The binder, an antibody Fv, covers a patch of riboflavin synthase made of neighbouring strands, the loops at their ends and a helical flank. The surface mixes exposed arginines with aromatic and aliphatic side chains.

Target sequence: MFSGIVEGTGKARYSAGKLYVELPFEVKPGDSVAVNGACLTVVEFDGKTAVFDVGEETLKRTNLREARLVNLERALKLGDRLDGHIVTGHVDGTIRFITARRSGNTTWMAFEMPRERWGIAEKGSIALNGVSLTVARVEANRFWIQVIPYTLEVTNLGHLRPGDRVNYEIDVLARYVKRIMEAGV

Starting design: VH: QVHLQQSGAELLRPGTSVKMSCKASGYTFTDYNYGWTKQRPGHGLEWIGDIFPELDIVNYNEKFKGKATLTADKSSSTAYMQFSSLTSEDSAIYYCARFDELVVNRRLDYYWGQGTSVTVSS VL: DIILTQDELSNPVTSGESVSISCRSSKSLYLKPLGNQLNWFLQRPGQSPQLLIYLASKRASGVSDRFSGSGSGTDFTLEISRVKAEDVGVYYCQQSAKVPYTFGGGTKLEIK

In silico complex, binder last:
């Protein structure tokens, strides 16, 4: 489990079922790392580059095949602060980045609505490429987040171009509420 | 053709209010932010604030909070600035400008209106 | 507030010569990864300001290649080559790195 507070970015390359990622922190084989919000298990680590096995379902659901710079977070330990929200590392899919523009000291970024429209609510949480973000505005076909310069500096969100695929994970709380409502409880 | 038409010159008494307009034409109004700038002789240019009409987001220079009120009417493609409690120091030319600070393209599109002259008589 | 300081030109400029206009910021205008948040405007006599340069070095659409911007962080320069009569006016730098956005005091260009 993760918080959506990215610890850093790293260069990434996919080849033949494996993802190679330069890490800004130490890991050991068997550790869980969120790579653009996808929970992956370390196979090897040489002190700089970690190797992860990536299954077909993960490749299908994520942007990991084409990713060159990825957001990175180690799994939460008992007692860690949850400064973002609960992020499982189970990416629901990808959505396209549409545009970004500055207003005052913040940058407003628009993304296409995911299939799970019910999971997008103003003031609700979403993880985008593993970054915990608050939905600020919702429109029919897109939603907006607001991002401060620090977040643009320390994550790959500042490098997005229109049309880029971004991994998303719907807030697990919204998912359970939807299941409860469908079950009639 | 892109055009910003500002309202005409104003001669006003101290203590009154004024509402200036900035009407856009030749493009989609909500694709841009609208900034307001004060120019007094000898005082250069002073940024008052801006508005992003699509999301109704307003940013103010702290100096002008409570003094200036920025609004926009999407249906008429018009940005407004209201000044309250006018004094002689409010005598200036007020410019509106549209701008599109597109982070993703690293491109700035910036276009100024012709200005509105405000004179506050003693 | 971020203070921008512009030097005055010491003499009117001869037509056809080059001129450099400086802008110094009290704080860095570099926002990683957005770049240097500095714009240059020209206000010709009796006219509204016109954007010349943004992000310290990029020319606005329709601006002559005689105008070029340089600098980073706190020190910025606008260069005008082969100065023409149409270049007469006041040149302002402006920062958009942090609210409140601020302008330099302006640098007047005159041709003798």
């Amino acid at each position: 489990m993760f918080s959506g507070i990215v610890e850093g970015t790293g260069k990434a390359r996919y080849s033949a079922g494996k993802l190679y990622v330069e890490l800004p922190f130490e890991v050991k084989p068997g550790d869980s790392v969120a790579v653009n919000g996808a929970c992956l298990t370390v196979v090897e680590f040489d002190g700089k580059t970690a190797v992860f096995d990536v299954g077909e379902e993960t490749l299908k659901r994520t942007n990991l095949r084409e990713a060159r710079l990825v957001n990175l977070e180690r799994a939460l330990k008992l007692g860690d602060r949850l400064d973002g929200h609960i992020v499982t590392g189970h990416v629901d899919g990808t959505i396209r980045f549409i545009t970004a523009r500055r207003s005052g000291n913040t940058t407003w970024m628009a993304f296409e609505m995911p299939r799970e429209r019910w999971g997008i609510a103003e003031k609700g949480s979403i993880a985008l490429n593993g970054v915990s973000l608050t939905v600020a505005r919702v429109e029919a076909n897109r939603f907006w987040i607001q991002v401060i310069p620090y977040t643009l500096e320390v994550t790959n969100l500042g490098h997005l171009r229109p049309g880029d695929r971004v991994n998303y994970e719907i807030d697990v709380l919204a998912r359970y509420v939807k299941r409860i409502m469908e079950a009639g409880v | 053709q892109v055009h910003l038409q500002q309202s005409g010159a104003e001669l006003l008494r101290p203590g009154t209010s004024v509402k200036m307009s900035c009407k856009a034409s030749g493009y989609t109004f909500t694709d841009y932010n609208y900034g307001w700038t004060k120019q007094r002789p000898g005082h250069g240019l002073e940024w008052i604030g801006d508005i992003f009409p699509e999301l109704d987001i307003v940013n103010y220079n702290e100096k002008f909070k409570g003094k200036a009120t920025l609004t926009a009417d999407k249906s008429s493609s018009t940005a407004y600035m209201q000044f309250s409690s006018l004094t002689s120091e409010d005598s200036a030319i007020y410019y509106c400008a549209r701008f599109d600070e597109l982070v993703v393209n690293r491109r700035l599109d910036y276009y100024w209106g012709q200005g509105t002259s405000v004179t506050v008589s003693s | 507030d971020i203070i921008l300081t512009q030097d005055e030109l010491s003499n009117p400029v001869t037509s056809g010569e080059s001129v450099s206009i400086s802008c110094r910021s009290s704080k860095s205008l570099y926002l990683k990864p957005l770049g240097n948040q500095l714009n240059w405007f020209l206000q010709r006599p009796g006219q509204s300001p016109q954007l010349l340069i943004y992000l310290a070095s990029k020319r606005a659409s329709g601006v002559s290649d005689r105008f070029s911007g340089s600098g980073s962080g706190t020190d910025f320069t606008l260069e005008i080559s082969r100065v023409k009569a149409e270049d007469v006016g006041v040149y302002y730098c402006q920062q958009s790195a942090k609210v409140p956005y601020t302008f330099g005091g302006g640098t007047k260009l005159e041709i003798k």

No binding measurements enter this account; every structure and effect is predicted. Heavy- and light-chain residues carry H: and L:, target residues have no prefix, and numbering runs sequentially along each chain. Each candidate is built on the template, the best design so far, and its swaps are kept only if it becomes the new template.

## Candidate 1

H:N33D/F52Y/D100F alters three neighbours of the target's central strand. H:Asn33 hydrogen-bonds to the Arg102 backbone, H:Phe52 rests against Arg101, and H:Asp100 forms a salt bridge with Arg101. Where these swaps are made, predicted affinity is preserved. H:Asp33 takes over the bridge and both rings contact Arg101, perhaps offsetting the loss of H:Glu54's bridge to Arg142 and some H:Leu55 packing.

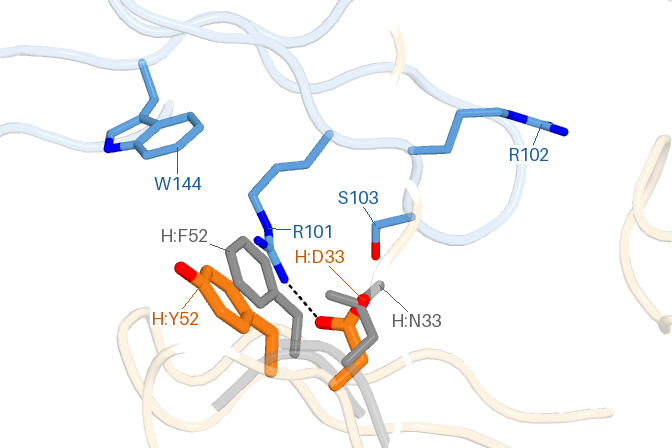
H:F52Y and H:N33D beside Arg101, Arg102, Ser103 and Trp144, with old side chains gray, new ones orange and target residues blue. These views use one predicted model apiece and draw its polar contacts as dashes; only those that persist from model to model count as bonds in the text.

## Candidate 2

H:I57N replaces a CDR-H2 isoleucine lying against Trp108. Per the model, binding moves downward. The asparagine hydrogen-bonds to Ser103 but leaves Trp108, and several polar links to the central strand disappear. The new bond seems poor payment for nonpolar cover of the indole.

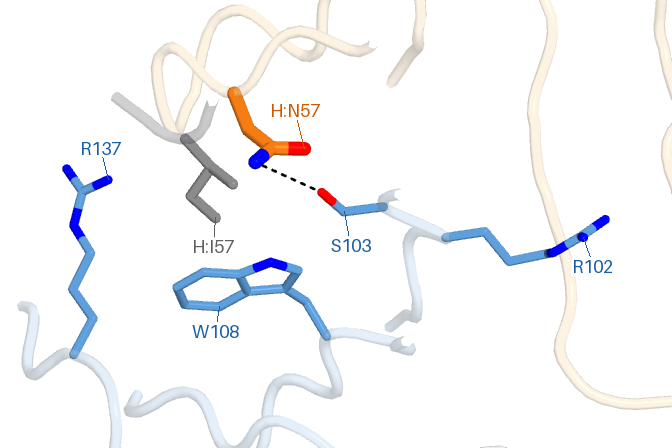
H:I57N with Arg102, Ser103, Trp108 and Arg137.

## Candidate 3

H:F52K with L:Y101N removes one ring that touches Arg101 and another that hydrogen-bonds to the Gly104 backbone. The predicted change in binding is a large decrease. No reliable pose emerges. Lysine beside arginine invites repulsion, and asparagine lacks tyrosine's reach, so either could be responsible.

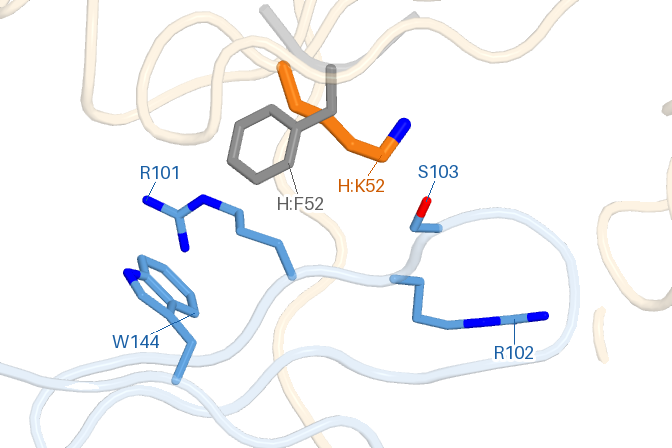
H:F52K with Arg101, Arg102, Ser103 and Trp144.

## Candidate 4

H:L55A trims a CDR-H2 leucine nestled against Trp108, Arg137 and Trp144. In the prediction, this looks like a step backward. Alanine makes a backbone hydrogen bond to Arg137 but gives up the packing, probably because a methyl group cannot cover the two tryptophans.

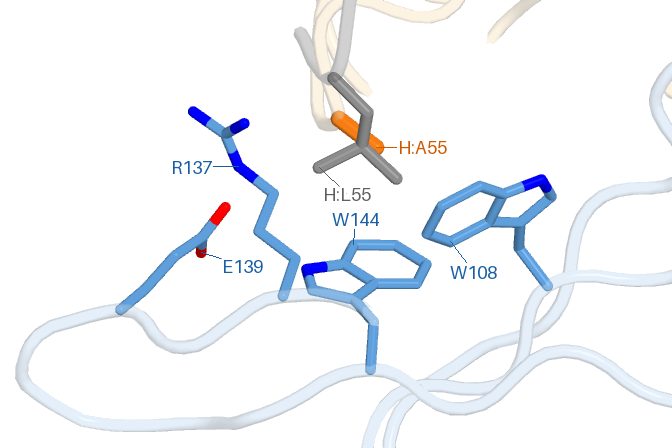
H:L55A with Trp108, Arg137, Glu139 and Trp144.

## Candidate 5

H:D50H/L55K/V103D changes H:Asp50, which grazes Ser103, along with H:Leu55 on the tryptophans and H:Val103 in CDR-H3. That valine pairs its backbone with Ala100 and lies against Ala100, Arg101, Arg102 and Thr107. Predicted binding goes down sharply, and the complex cannot be placed with confidence. Stripping water from two new charges at packed sites is a plausible cost.

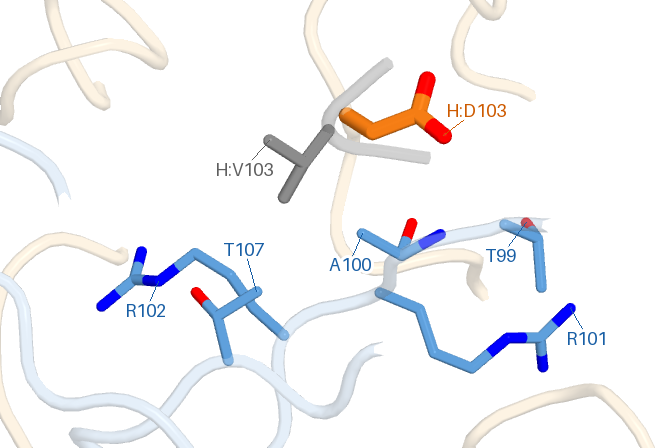
H:V103D, laid onto the template's pose, with Thr99, Ala100, Arg101, Arg102 and Thr107.

## Candidate 6

L:K98R/V99S edits CDR-L3, where L:Lys98 brushes Asn105 and L:Val99 covers Gly104 and Asn105, bonding to the latter through its backbone. With these swaps, predicted affinity slips. The arginine stays peripheral, while serine keeps the bond but no longer packs on Asn105. It may be too small for this loop.

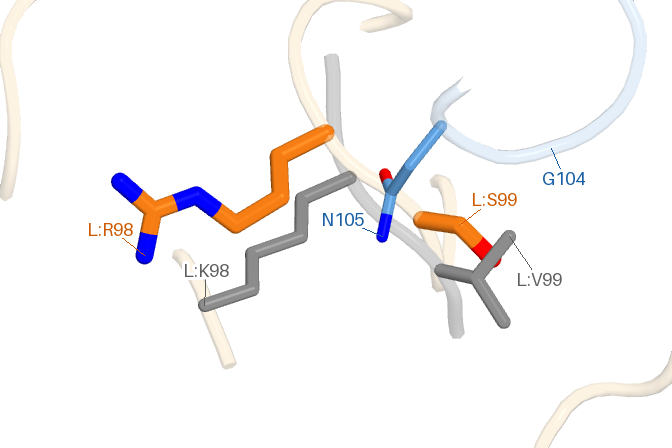
L:V99S and L:K98R with Gly104 and Asn105.

## Candidate 7

H:Y32W/L55S/L102I replaces the leucine on the tryptophans and two marginal residues: H:Tyr32 near Arg101, and H:Leu102 along Thr99 to Arg101. Modelled binding moves far downward, leaving no trustworthy pose. A small polar residue at H:55 is a reasonable suspect, given the alanine result, though the other swaps may contribute.

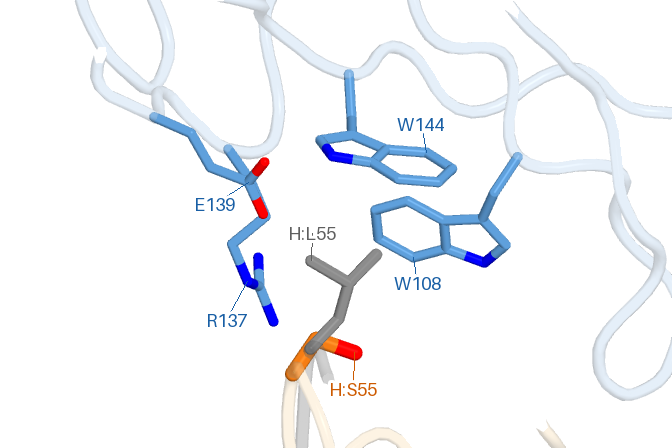
H:L55S, laid onto the template's pose, with Trp108, Arg137, Glu139 and Trp144.

## Candidate 8

H:D50N/L102F revisits the faint contacts of H:Asp50 with Ser103 and H:Leu102 with Thr99 to Arg101. The prediction shows essentially no change in binding. Asparagine now bonds to Ser103 and phenylalanine leans on Arg101, but H:Asp100's salt bridge and H:Val103's backbone pairing are lost. Gains and losses appear to cancel.

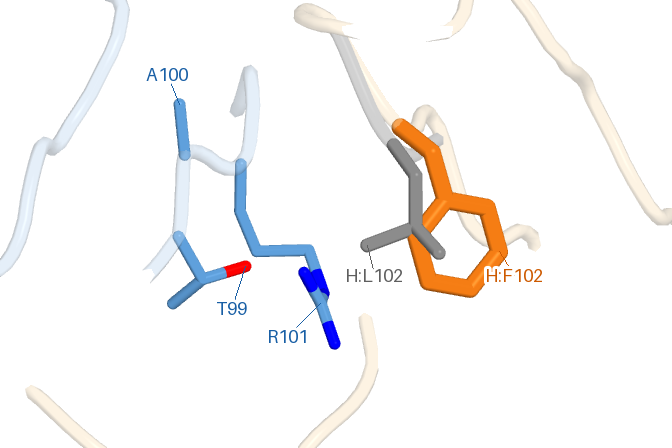
H:L102F with Thr99, Ala100 and Arg101.

## Candidate 9

H:E101M with L:V99T changes both CDR3 loops. H:Glu101 holds Arg102 by backbone pairing, packing and a salt bridge, while L:Val99 covers Gly104 and Asn105. As modelled, the pair looks like an improvement, and it becomes the template.

Methionine keeps the pairing and packing without the charge, suggesting that the bridge is dispensable, as solvent-exposed ones often are. Threonine retains valine's shape and adds a hydrogen bond to Asn105. The credit cannot be divided between them.

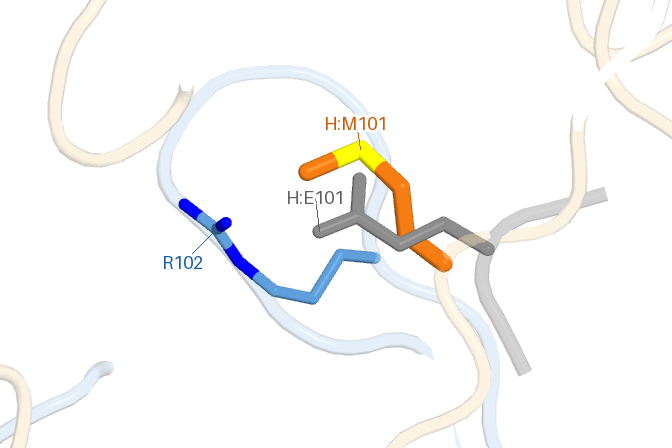
H:E101M with Arg102.

## Candidate 10

L:T99I/Y101S replaces the threonine bonded to Asn105 and the tyrosine bonded to the Gly104 backbone. Predicted binding goes down. Isoleucine touches only Gly104, and serine makes no lasting contact. Losing the hydrogen bonds to this loop probably explains the decline.

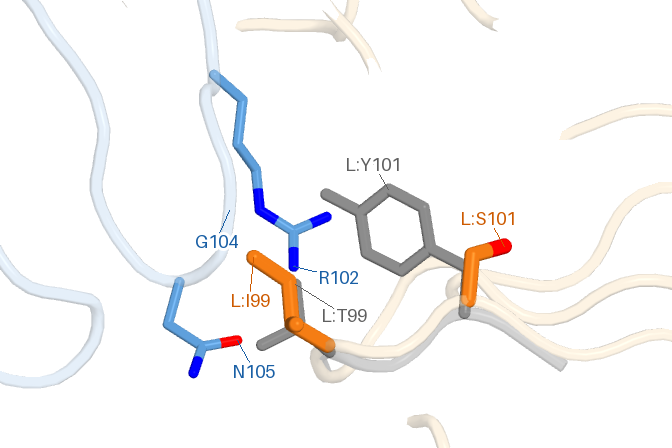
L:T99I and L:Y101S with Arg102, Gly104 and Asn105.

## Candidate 11

H:M101L with L:P33T exchanges the methionine along Arg102 and a CDR-L1 proline resting on Leu152, Gly158 and His159. Where both are made, predicted affinity falls. Leucine preserves methionine's contacts, whereas threonine only skims the helical flank. Thinner packing there is the likelier cause, though neither swap is tested alone.

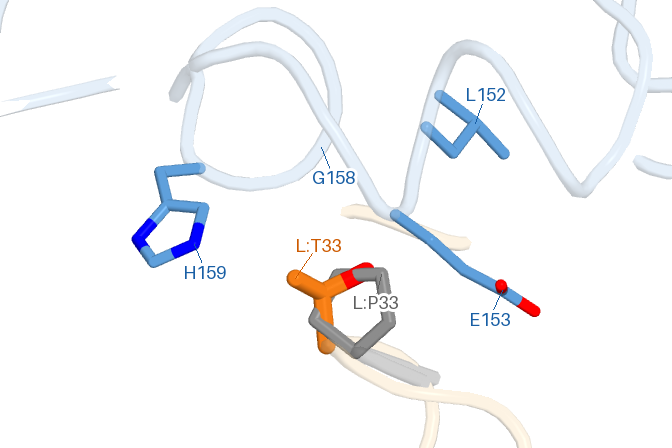
L:P33T with Leu152, Glu153, Gly158 and His159.

## Candidate 12

H:L55V/N59I with L:P33I alters the leucine on the tryptophans, the proline on the flank, and H:Asn59, which bonds to Ser103 and touches Gly104. Per the model, binding moves downward. Valine keeps leucine's partners, H:Ile59 forfeits the Ser103 bond, and L:Ile33 trades His159 for Glu153. The missing bond may matter, but with new contacts appearing elsewhere, the cause is unclear.

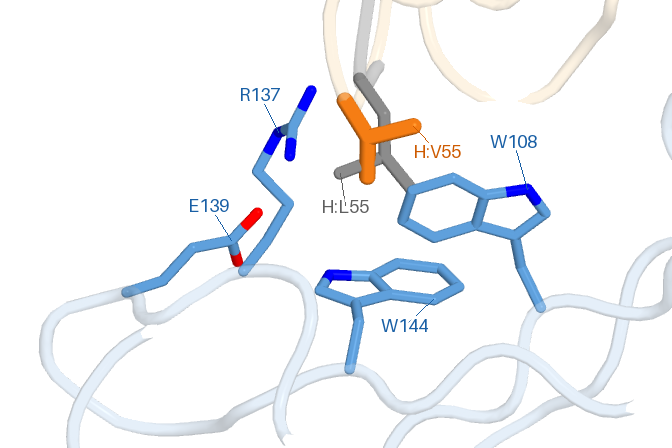
H:L55V with Trp108, Arg137, Glu139 and Trp144.

## Candidate 13

H:F52W enlarges a CDR-H2 ring that, in the present template, contacts Arg101 and Trp144. The predicted change in binding is an increase, and this candidate becomes the template. Tryptophan keeps both partners and also reaches Ser103 and Trp108. Its broader face seems to fill the space between the arginine and the aromatic patch, outweighing the loss of H:Asn33's bond to the Arg102 backbone.

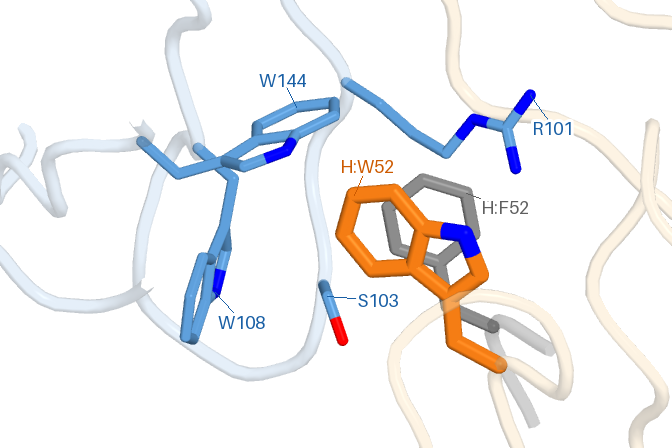
H:F52W with Arg101, Ser103, Trp108 and Trp144.

## Candidate 14

H:Y32K with L:S96T replaces the tyrosine at the edge of Arg101 and a CDR-L3 serine whose backbone bonds to Arg102. In the model, this looks like a wash. Threonine keeps the bond. Lysine brings positive charge near Arg101, perhaps balanced by a renewed salt bridge from H:Asp100.

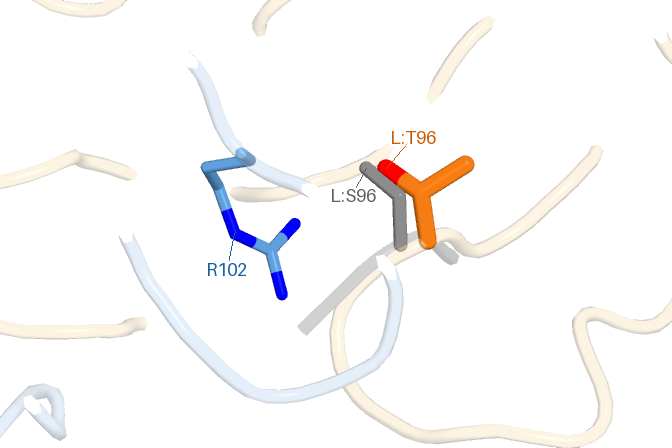
L:S96T with Arg102.

## Candidate 15

H:Y32G with L:S96L again changes the tyrosine grazing Arg101 and the serine bonded to Arg102. Predicted binding stays put. Glycine remains marginal and leucine retains the backbone bond. Both sites appear tolerant, presumably because neither side chain does much at the interface.

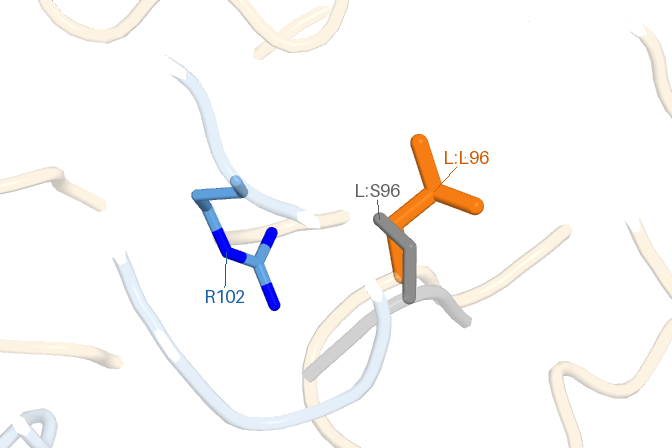
L:S96L with Arg102.

## Candidate 16

H:D100Q neutralises a CDR-H3 aspartate that now makes only slight contact with Arg101. With this swap, predicted affinity holds level. Glutamine settles against Arg101, and H:Leu55 gains packing and a backbone bond at Arg137, without evident benefit. The negative charge seems unnecessary here.

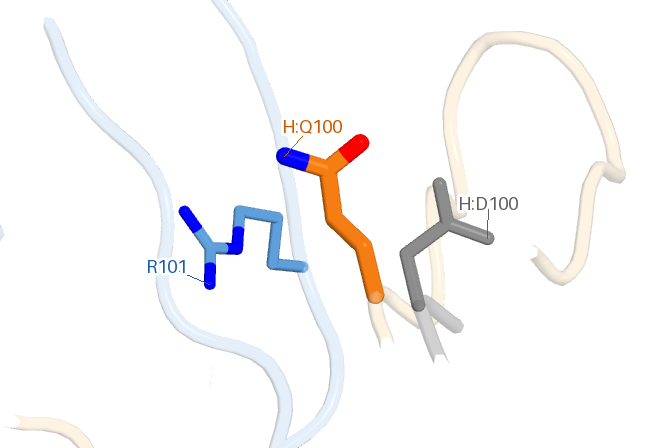
H:D100Q with Arg101.

## Candidate 17

H:I57V/D100Q with L:P33M changes the isoleucine on Trp108, the aspartate near Arg101, and the proline now touching Leu152 and Gly158. Modelled binding moves upward, and all three swaps enter the template.

Valine still covers Trp108, glutamine lies against Arg101, and methionine extends to His159, while H:Leu55 gains contacts with Arg137 and Glu139. Since H:D100Q alone is neutral, the gain probably comes from the other swaps or from the combination.

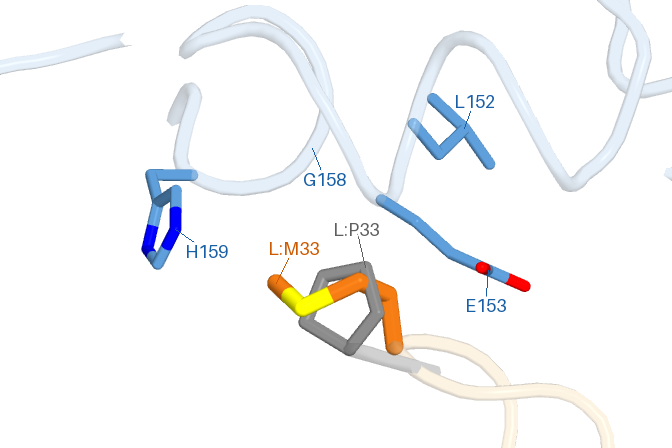
L:P33M with Leu152, Glu153, Gly158 and His159.

## What the target asks of a binder

The best design overall is candidate 17, carrying H:F52W/I57V/D100Q/E101M and L:P33M/V99T. It is predicted to bind far better than the starting design, with a confidently modelled interface.

Final design: VH: QVHLQQSGAELLRPGTSVKMSCKASGYTFTDYNYGWTKQRPGHGLEWIGDIWPELDVVNYNEKFKGKATLTADKSSSTAYMQFSSLTSEDSAIYYCARFQMLVVNRRLDYYWGQGTSVTVSS VL: DIILTQDELSNPVTSGESVSISCRSSKSLYLKMLGNQLNWFLQRPGQSPQLLIYLASKRASGVSDRFSGSGSGTDFTLEISRVKAEDVGVYYCQQSAKTPYTFGGGTKLEIK

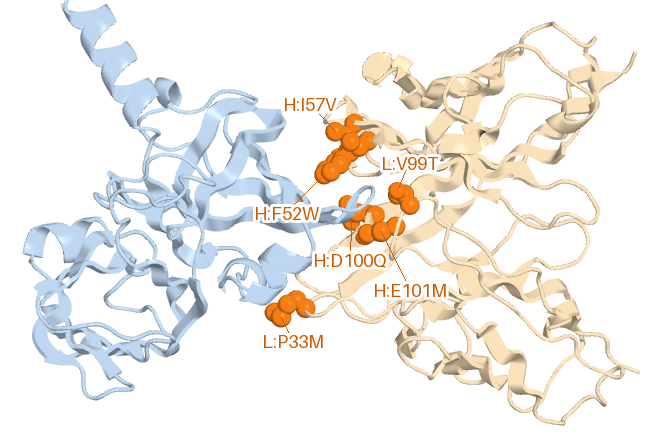
The whole final complex, with the target pale blue, the binder pale orange and side chains that differ from the start as orange spheres.

The predictions favor nonpolar cover for Trp108 and Trp144: tryptophan at H:52, leucine at H:55, and valine or isoleucine at H:57. Along the central strand, they favor keeping the backbone pairing of H:101 with Arg102 and H:103 with Ala100, with methionine and valine supplying the packing and H:Val104 reaching Phe97 and Pro162. Despite the arginines, neither H:100 nor H:101 needs to be acidic.

From Ser103 to Asn105, the favored designs place hydrogen-bonding side chains: H:Asn59, L:Thr99 and L:Tyr101. On the helical flank, methionine or proline at L:33 accompanies better predictions than threonine or isoleucine, although always judged alongside other swaps. H:32 and L:96 allow some latitude.

The clearest things to avoid, as modelled, are shrinking H:55 to alanine and putting a polar amide at H:57. Charges at H:52, H:55 or H:103, and shortening L:Tyr101, also warrant caution, though that evidence comes only from combined swaps.